# Antibody Fv designs against an Hsp20/alpha crystallin family protein

The target is an Hsp20/alpha crystallin family protein from Candidatus Bathyarchaeota.

Target sequence: MPNKTIAKEKPEEKLVPVATPEACIDHDEEAYYIQVELPGVKKENVSLSMTEQSFCIQGTRENLVFAGCFILAHPVKEDEAKAKFENGLLNITVPLKQPLKGKKIPIE

Starting Fv, with heavy (HC) and light (LC) chains each numbered sequentially: VH: QVQLVQSGAEVRKPGASVKVSCKASGDSFFMYAFSWVRQAPGQGLEWMGSIFPAFGITAYAQKFQGRVTITADESTSTAYMELSSLRSEDTAIYYCARGNLTFNVTDSWGKGTLVTVSS VL: DIQMTQSPSTLSASIGDRVTITCRASEGVGYRLAWYQQKPGKAPKLLIYKASTLASGAPSRFSGSGSGTDFTLTISSLQPDDFATYYCQQYFSTPYTFGGGTKLEIK

Folding the sequences together gives this model.
Amino acid sequence: MPNKTIAKEKPEEKLVPVATPEACIDHDEEAYYIQVELPGVKKENVSLSMTEQSFCIQGTRENLVFAGCFILAHPVKEDEAKAKFENGLLNITVPLKQPLKGKKIPIE
Amino acid sequence: QVQLVQSGAEVRKPGASVKVSCKASGDSFFMYAFSWVRQAPGQGLEWMGSIFPAFGITAYAQKFQGRVTITADESTSTAYMELSSLRSEDTAIYYCARGNLTFNVTDSWGKGTLVTVSS
Amino acid sequence: DIQMTQSPSTLSASIGDRVTITCRASEGVGYRLAWYQQKPGKAPKLLIYKASTLASGAPSRFSGSGSGTDFTLTISSLQPDDFATYYCQQYFSTPYTFGGGTKLEIK
């Protein structure tokens, strides 16, 4: 009898889509104010990490994963960031590393 | 600025596997998404899957589920795609592409790796 | 999966013409729509992202419009260098599906 290797049909795994969350990123002279939309995500399934010039968000819900990273134009004090999650909205406030203060420049 | 350097062309027999590499130059490999897109001769672009190293997440097109494995090695800034149980229909150019940090849209492409599957 | 239907599949046009190519998503993708240009033997090149934002290095004669399900790529005045195949791609959610492509032939 010839030896035949019958390829085992692999079980269908449930594919969970990955989508980039919507984010609104604003700042004033002192801090960034960031709002990230994570509809249907529970607080315990939200992950936020920050560097001096970026942040990454993951939020997992039934049948969808939100994941995205965002660059900040100005460096921040990431260890002073505060985040609050309510009703599918992640609100982040983080101080700028150097406040944006104007200085008068003499004209020669 | 990033350059994506892919491994060289491969020839395989049906039933074999192939593993293509994609080395990214530049900073912050960890912070990007890396996608594999193939193009058979005379055909369009076909997304195979993406890896998101920052999250440890990999997503695959259903067509390739169970045959494709996408991995990343942060220490060498290299993404990999392995396709198993090869068929002649898998003959294609395999591109790696890097996603933009802000919008997760592909902003850089490798030159492609030709994989030929023939008896 | 979100299907991307691109039309026409082939388009013939003369230098100087205004050219439009359409892309329709089977589900809303917001503004997460990209357009790529591909010349024979070369990797695709990003032209447009966020439906309407011109990529760095892309010629200003290219523009994109639309949101949700209906999107258009426009070339305001066709140049010889624009002979290529164009693809749309949604990047709203995985799988990040491509349109079938539009081959633009200059005639």

Every structure and effect described here is predicted, and none comes from measurement.

## HC Leu101Asn

What impact does HC Leu101Asn have on binding strength?

Result: Predicted binding strength decreases sharply. In the starting design, which is the first template, this CDR-H3 leucine rests against target Ile71. With asparagine, the complex cannot be modelled reliably. A polar amide may be a poor substitute for that hydrophobic contact in this template.

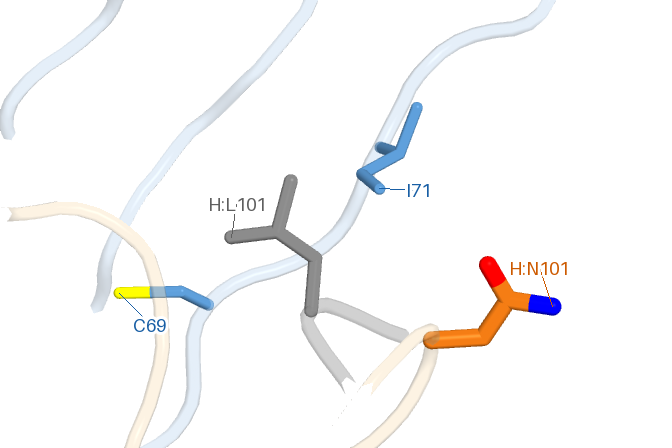
HC Leu101Asn near target Cys69 and Ile71, with the old side chain gray, the new one orange and target residues blue. Dashes in these pictures mark polar contacts in a single prediction; the text goes by what most predictions agree on, which may be fewer bonds.

## HC Ala54Ile

How does binding shift, if at all, with HC Ala54Ile?

Result: It is predicted to shift downward. This CDR-H2 alanine only grazes target Cys56 and Cys69, and the isoleucine design has no dependable pose. The gap beside these strand residues may be too narrow for a branched side chain.

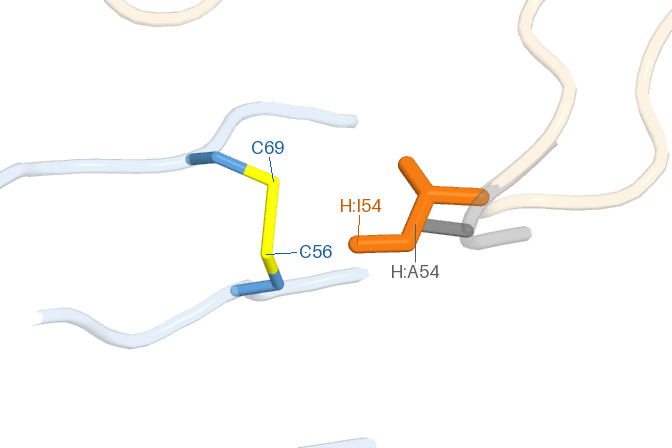
HC Ala54Ile beside target Cys56 and Cys69.

## HC Ile57Val

Is HC Ile57Val bad news for binding?

Result: Yes, modelled binding suffers badly. The CDR-H2 isoleucine brushes target Val18, Gln58, Val65 and Ala67, while valine leaves the placement of the Fv uncertain. The extra carbon may help fill the space between the target's loop and strands, though such light contacts hardly explain so large a loss.

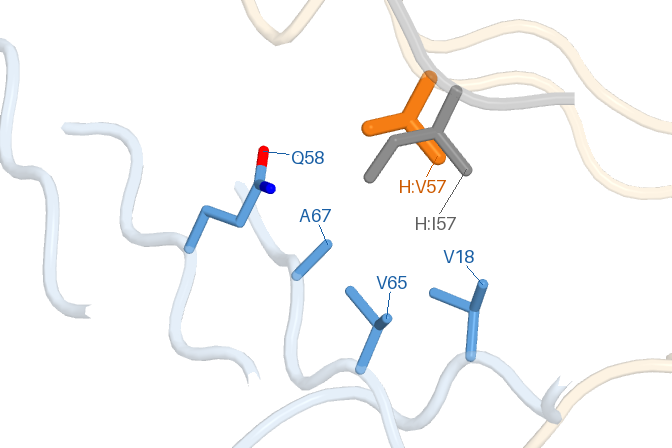
HC Ile57Val among target Val18, Gln58, Val65 and Ala67.

## LC Ser93Asp

Is the LC Ser93Asp design a stronger binder than the template?

Result: No, it is predicted to be much weaker. The CDR-L3 serine lies against target Ala19, and no convincing complex emerges with aspartate. A carboxylate is costly to shield from water, and alanine offers it nothing in return, which may explain the loss.

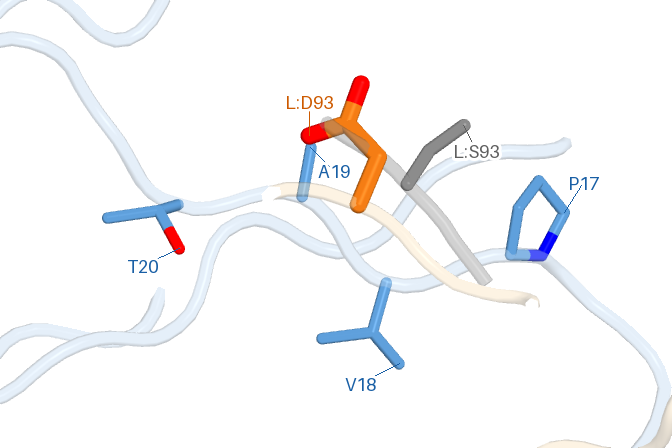
LC Ser93Asp alongside target Pro17, Val18, Ala19 and Thr20.

## LC Thr94Val

What does LC Thr94Val do to binding strength?

Result: Computed binding strength falls steeply. This CDR-L3 threonine hydrogen-bonds to the backbone of target Val18 through both its own backbone and its side chain. The valine design has no trustworthy pose. Since valine has nearly the same shape but no hydroxyl, the side-chain bond probably matters.

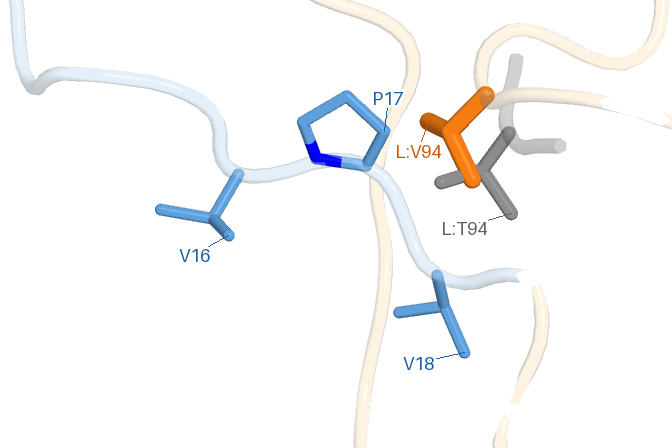
LC Thr94Val, laid onto the template's pose, near target Val16, Pro17 and Val18.

## HC Met31Ile

Which way, if any, does binding move with HC Met31Ile?

Result: It moves strongly upward in the prediction, and this design becomes the template. In CDR-H1, methionine lies against target Ser54 and Cys69, whereas isoleucine keeps only Cys69. The gain therefore does not come from wider contact. A compact, less flexible hydrophobic side chain may simply settle more easily onto the strands.

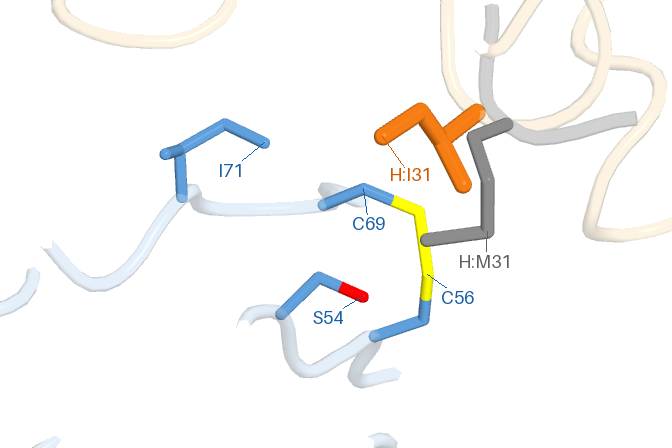
HC Met31Ile with target Ser54, Cys56, Cys69 and Ile71.

## LC Arg32Gln

Does LC Arg32Gln spell trouble for binding?

Result: Yes, predicted binding suffers greatly. The CDR-L1 arginine leans on target Thr20, hydrogen-bonds to its backbone and forms a salt bridge with Glu22. Glutamine holds no lasting contact with the target, and the Fv changes position. Shorter and uncharged, it apparently cannot secure this acidic end of the loop.

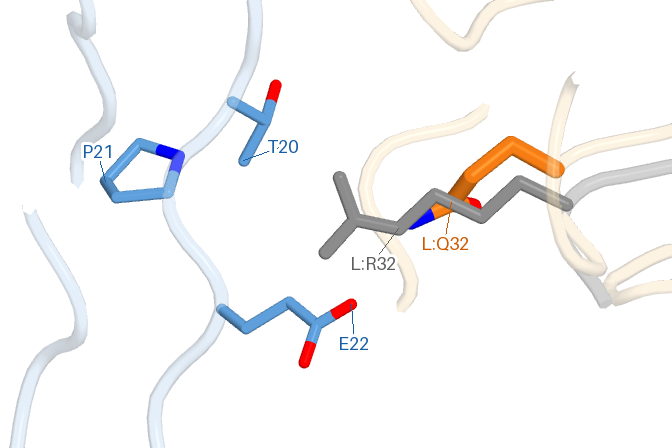
LC Arg32Gln facing target Thr20, Pro21 and Glu22.

## HC Leu101Ile

Does the HC Leu101Ile design bind more strongly than the template?

Result: No, it is expected to bind more weakly. Both side chains sit against target Cys69 and Ile71, but with isoleucine the pose moves and HC Asn104 no longer rests on target Thr20. Branching next to the backbone may reshape CDR-H3, disturbing a neighbor while local contacts survive.

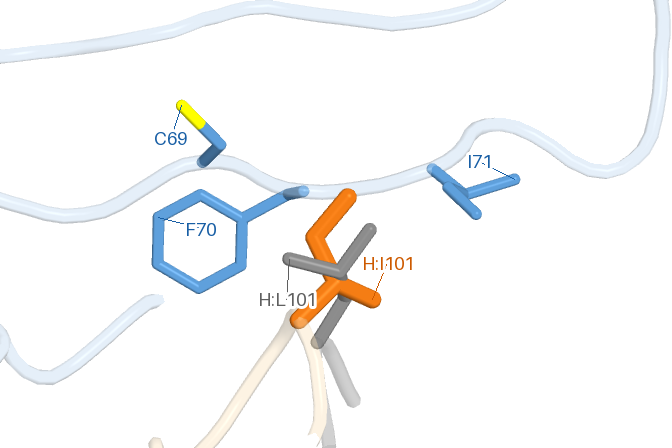
HC Leu101Ile near target Cys69, Phe70 and Ile71.

## HC Phe55Tyr

How does HC Phe55Tyr affect binding strength?

Result: Modelled binding strength drops heavily. This CDR-H2 phenylalanine spreads across the target strands at Cys56, Ile57, Gln58, Ala67, Gly68 and Cys69. Tyrosine yields no reliable arrangement. The ring seems to fit so closely that an added hydroxyl finds neither room nor a suitable partner.

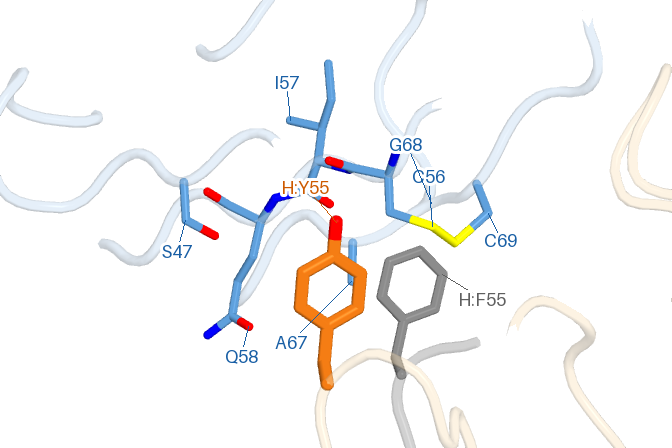
HC Phe55Tyr with target Ser47, Cys56, Ile57, Gln58, Ala67, Gly68 and Cys69.

## HC Phe55Gly

Does binding shift with HC Phe55Gly?

Result: It shifts far downward in the prediction. Glycine removes the ring that covers target Cys56 to Gln58 and Ala67 to Cys69, and the Fv cannot be placed with confidence. Together with the tyrosine design, this suggests that the patch needs a broad nonpolar face of closely matched size.

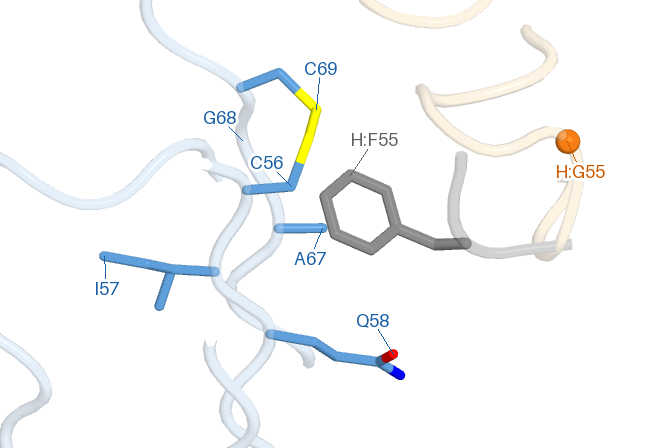
HC Phe55Gly, laid onto the template's pose, over target Cys56 to Gln58 and Ala67 to Cys69.

## HC Asn104Gln

Is HC Asn104Gln bad news for binding?

Result: No, it is good news: predicted binding rises, and this design becomes the template. The CDR-H3 asparagine rests on target Thr20 and hydrogen-bonds to it. Glutamine still rests there but bonds instead to the backbone of target Cys69, while HC Ile31 gains contact with target Cys56. The longer amide plausibly lets one residue engage both loop and strand.

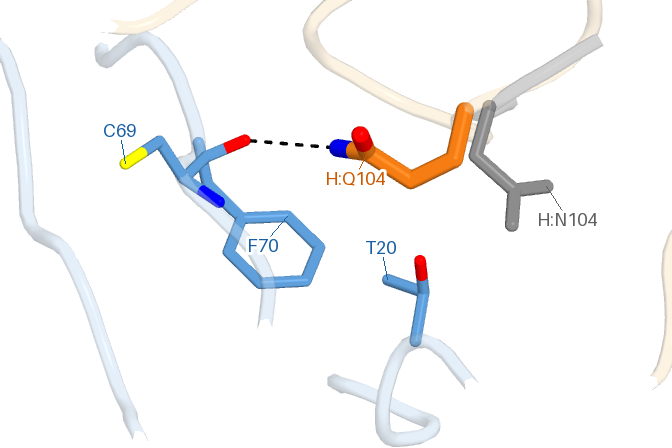
HC Asn104Gln among target Thr20, Cys69 and Phe70.

## HC Ile31Arg

Is the HC Ile31Arg design a stronger binder than the template?

Result: No, it is computed to be far weaker. Isoleucine nestles against target Cys56 and Cys69, whereas arginine merely skims Cys69 and Ile71, and the pose changes. This largely nonpolar patch appears to prefer compact isoleucine to longer, flexible side chains, whether methionine or charged arginine.

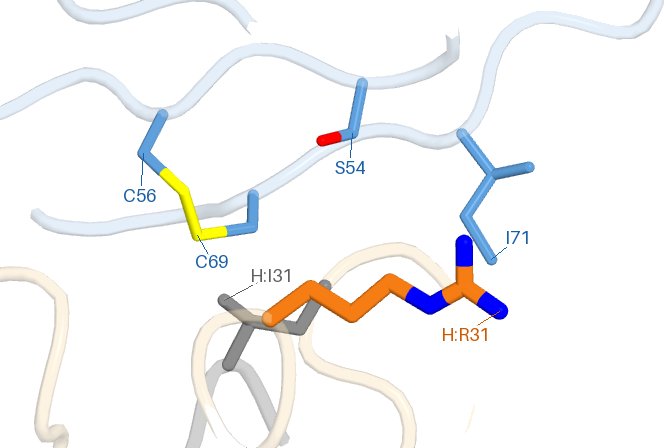
HC Ile31Arg with target Ser54, Cys56, Cys69 and Ile71.

## HC Ile57Val

What impact does HC Ile57Val have on the current template?

Result: Predicted binding strength decreases. Valine retains light contact with target Val18 and Gln58 but loses Val65 and Ala67, while HC Gln104 picks up target Phe70. The penalty is milder than before, yet both designs suggest that isoleucine's reach is useful.

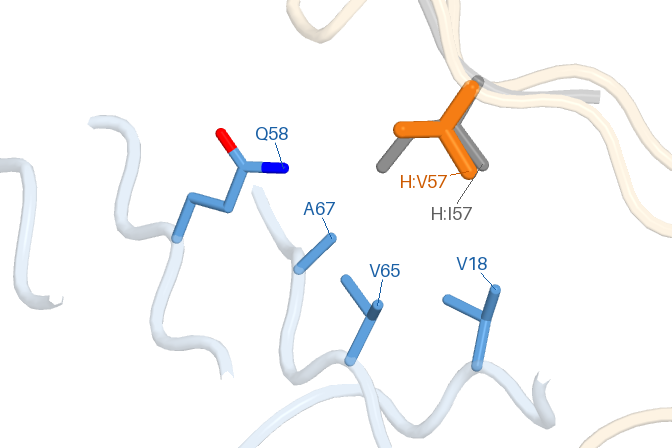
HC Ile57Val among target Val18, Gln58, Val65 and Ala67.

## LC Thr94Lys

How does binding shift, if at all, with LC Thr94Lys?

Result: It is predicted to shift steeply downward. Threonine's hydrogen bonds to the backbone of target Val18 give way to a complex too uncertain to interpret. Lysine can donate hydrogen bonds, but probably from too far out. Like valine, it lacks a hydroxyl close to the main chain.

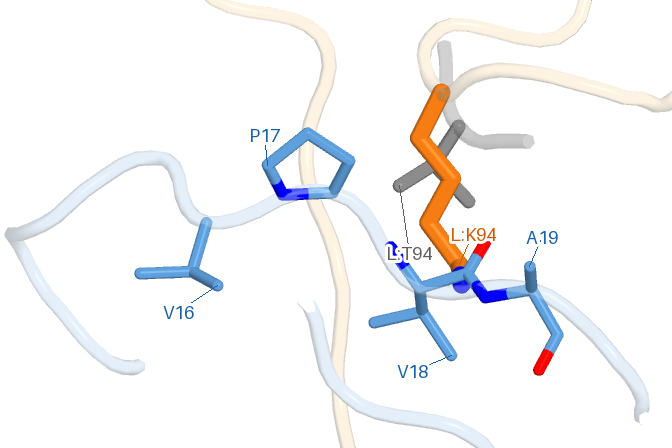
LC Thr94Lys, laid onto the template's pose, near target Val16, Pro17, Val18 and Ala19.

## HC Phe52Leu

Does HC Phe52Leu hurt binding?

Result: No, the prediction is roughly neutral, and the template stays. In CDR-H2, phenylalanine contacts target Val18, while leucine contacts Ala67 instead. HC Gln104 also gains target Phe70. One hydrophobic contact seems to offset another, so an aromatic ring looks dispensable here.

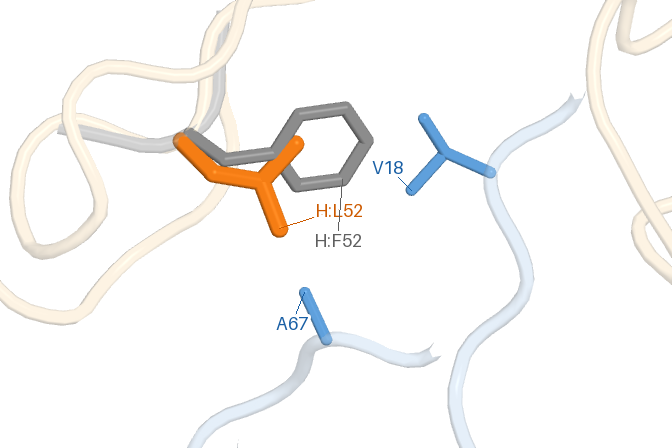
HC Phe52Leu with target Val18 and Ala67.

## HC Leu101Asn

Does HC Leu101Asn make a stronger binder than the current template?

Result: No, the two are about equivalent in the prediction, so leucine stays. Asparagine keeps the contacts with target Cys69 and Ile71 but loses leucine's backbone-to-backbone hydrogen bond to Ile71. HC Ile31 trades target Cys56 for Ile71, and HC Gln104 gains target Phe70.

The same replacement is very costly in the starting design. HC Ile31 and Gln104 together may now support the interface enough to tolerate it, though neither can be credited alone.

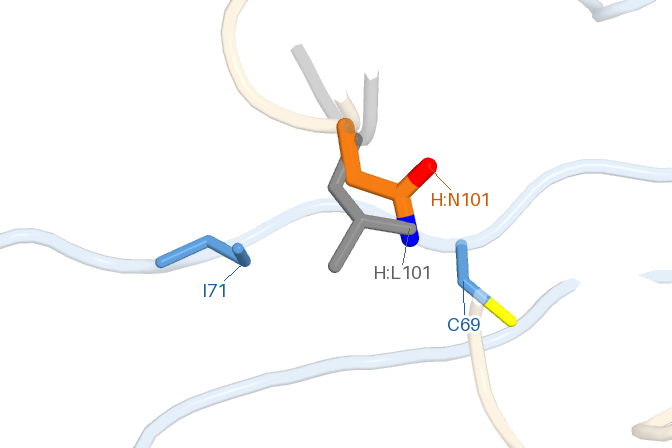
HC Leu101Asn near target Cys69 and Ile71.

## HC Thr102Tyr

What does HC Thr102Tyr do to binding strength?

Result: Computed binding strength is essentially unaffected, and the replacement is not kept. This CDR-H3 threonine grazes target Phe70 and Ile71. Tyrosine presses more fully on Ile71, and HC Gln104 gains target Phe70. The contacts do not reveal why this brings no benefit.

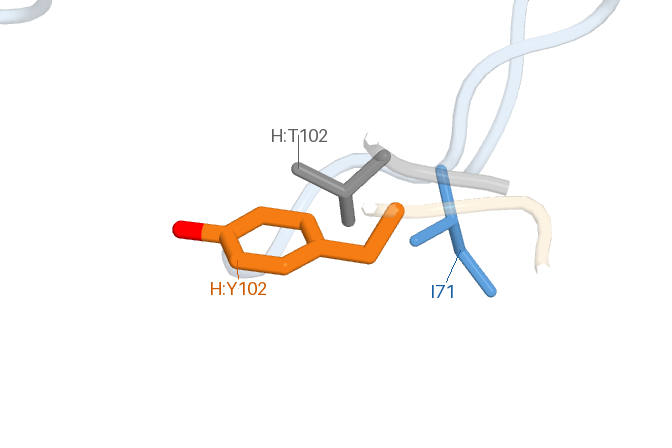
HC Thr102Tyr beside target Ile71.

## LC Tyr96Leu

Which way, if any, does binding move with LC Tyr96Leu?

Result: It moves downward in the prediction. The CDR-L3 tyrosine lightly touches target Val18 and Thr20, whereas leucine makes no persistent contact. The Fv repositions, and LC Ser93 comes to rest on target Ala19. The ring may help position the loops more than its slight contacts suggest.

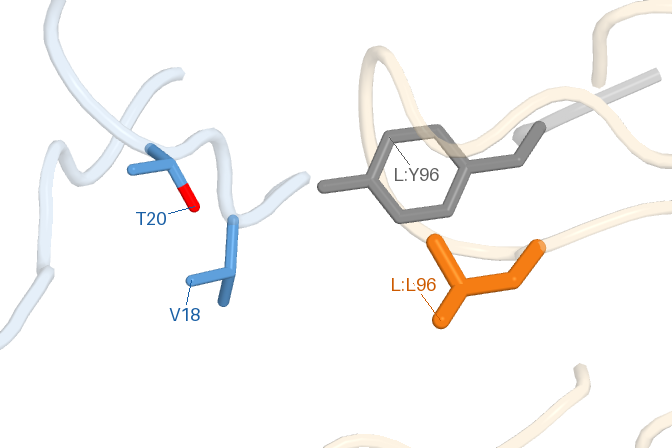
LC Tyr96Leu near target Val18 and Thr20.

## The final design

The best design carries HC Met31Ile and HC Asn104Gln. It is predicted to bind far more strongly than the starting Fv, with a confidently modelled interface.

Final sequence: VH: QVQLVQSGAEVRKPGASVKVSCKASGDSFFIYAFSWVRQAPGQGLEWMGSIFPAFGITAYAQKFQGRVTITADESTSTAYMELSSLRSEDTAIYYCARGNLTFQVTDSWGKGTLVTVSS VL: DIQMTQSPSTLSASIGDRVTITCRASEGVGYRLAWYQQKPGKAPKLLIYKASTLASGAPSRFSGSGSGTDFTLTISSLQPDDFATYYCQQYFSTPYTFGGGTKLEIK

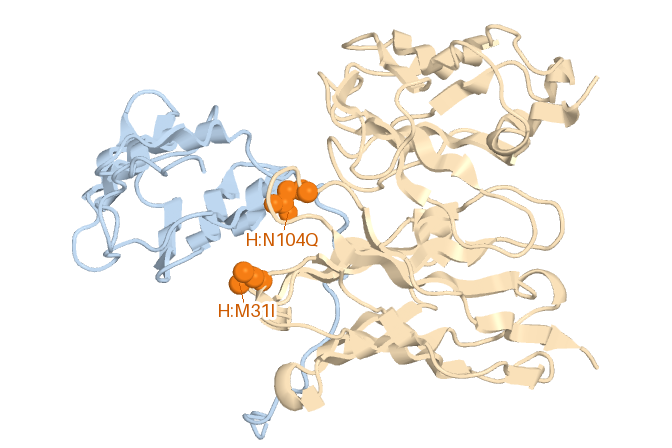
The final complex, with the target pale blue, the binder pale orange and the side chains that differ from the start as orange spheres.

## What does this target want from a binder?

On the target's strands around Cys56, Cys69 and Ile71, the predictions favor closely fitted hydrophobic side chains: phenylalanine at HC 55, isoleucine at HC 31 and 57, and small alanine at HC 54. Leucine at HC 101 is the safest choice tried, since tolerance of asparagine depends on the template.

Along the target's loop, they favor well-placed polar groups. LC Thr94 bonds to the backbone of Val18, and LC Arg32 bonds to the backbone of Thr20 and Pro21 while pairing with Glu22. HC Gln104 links target Thr20 to the Cys69 backbone, and LC Tyr96 is worth keeping. HC framework residues Gln62 and Gln65 contact target Leu15 but remain untested, while HC 52 and 102 show some latitude.

The predictions argue against arginine at HC 31, aspartate at LC 93, bulk at HC 54, and loss of the LC 94 hydroxyl or the LC 32 arginine. Even conservative replacements, such as tyrosine at HC 55, valine at HC 57 or isoleucine at HC 101, weaken modelled binding.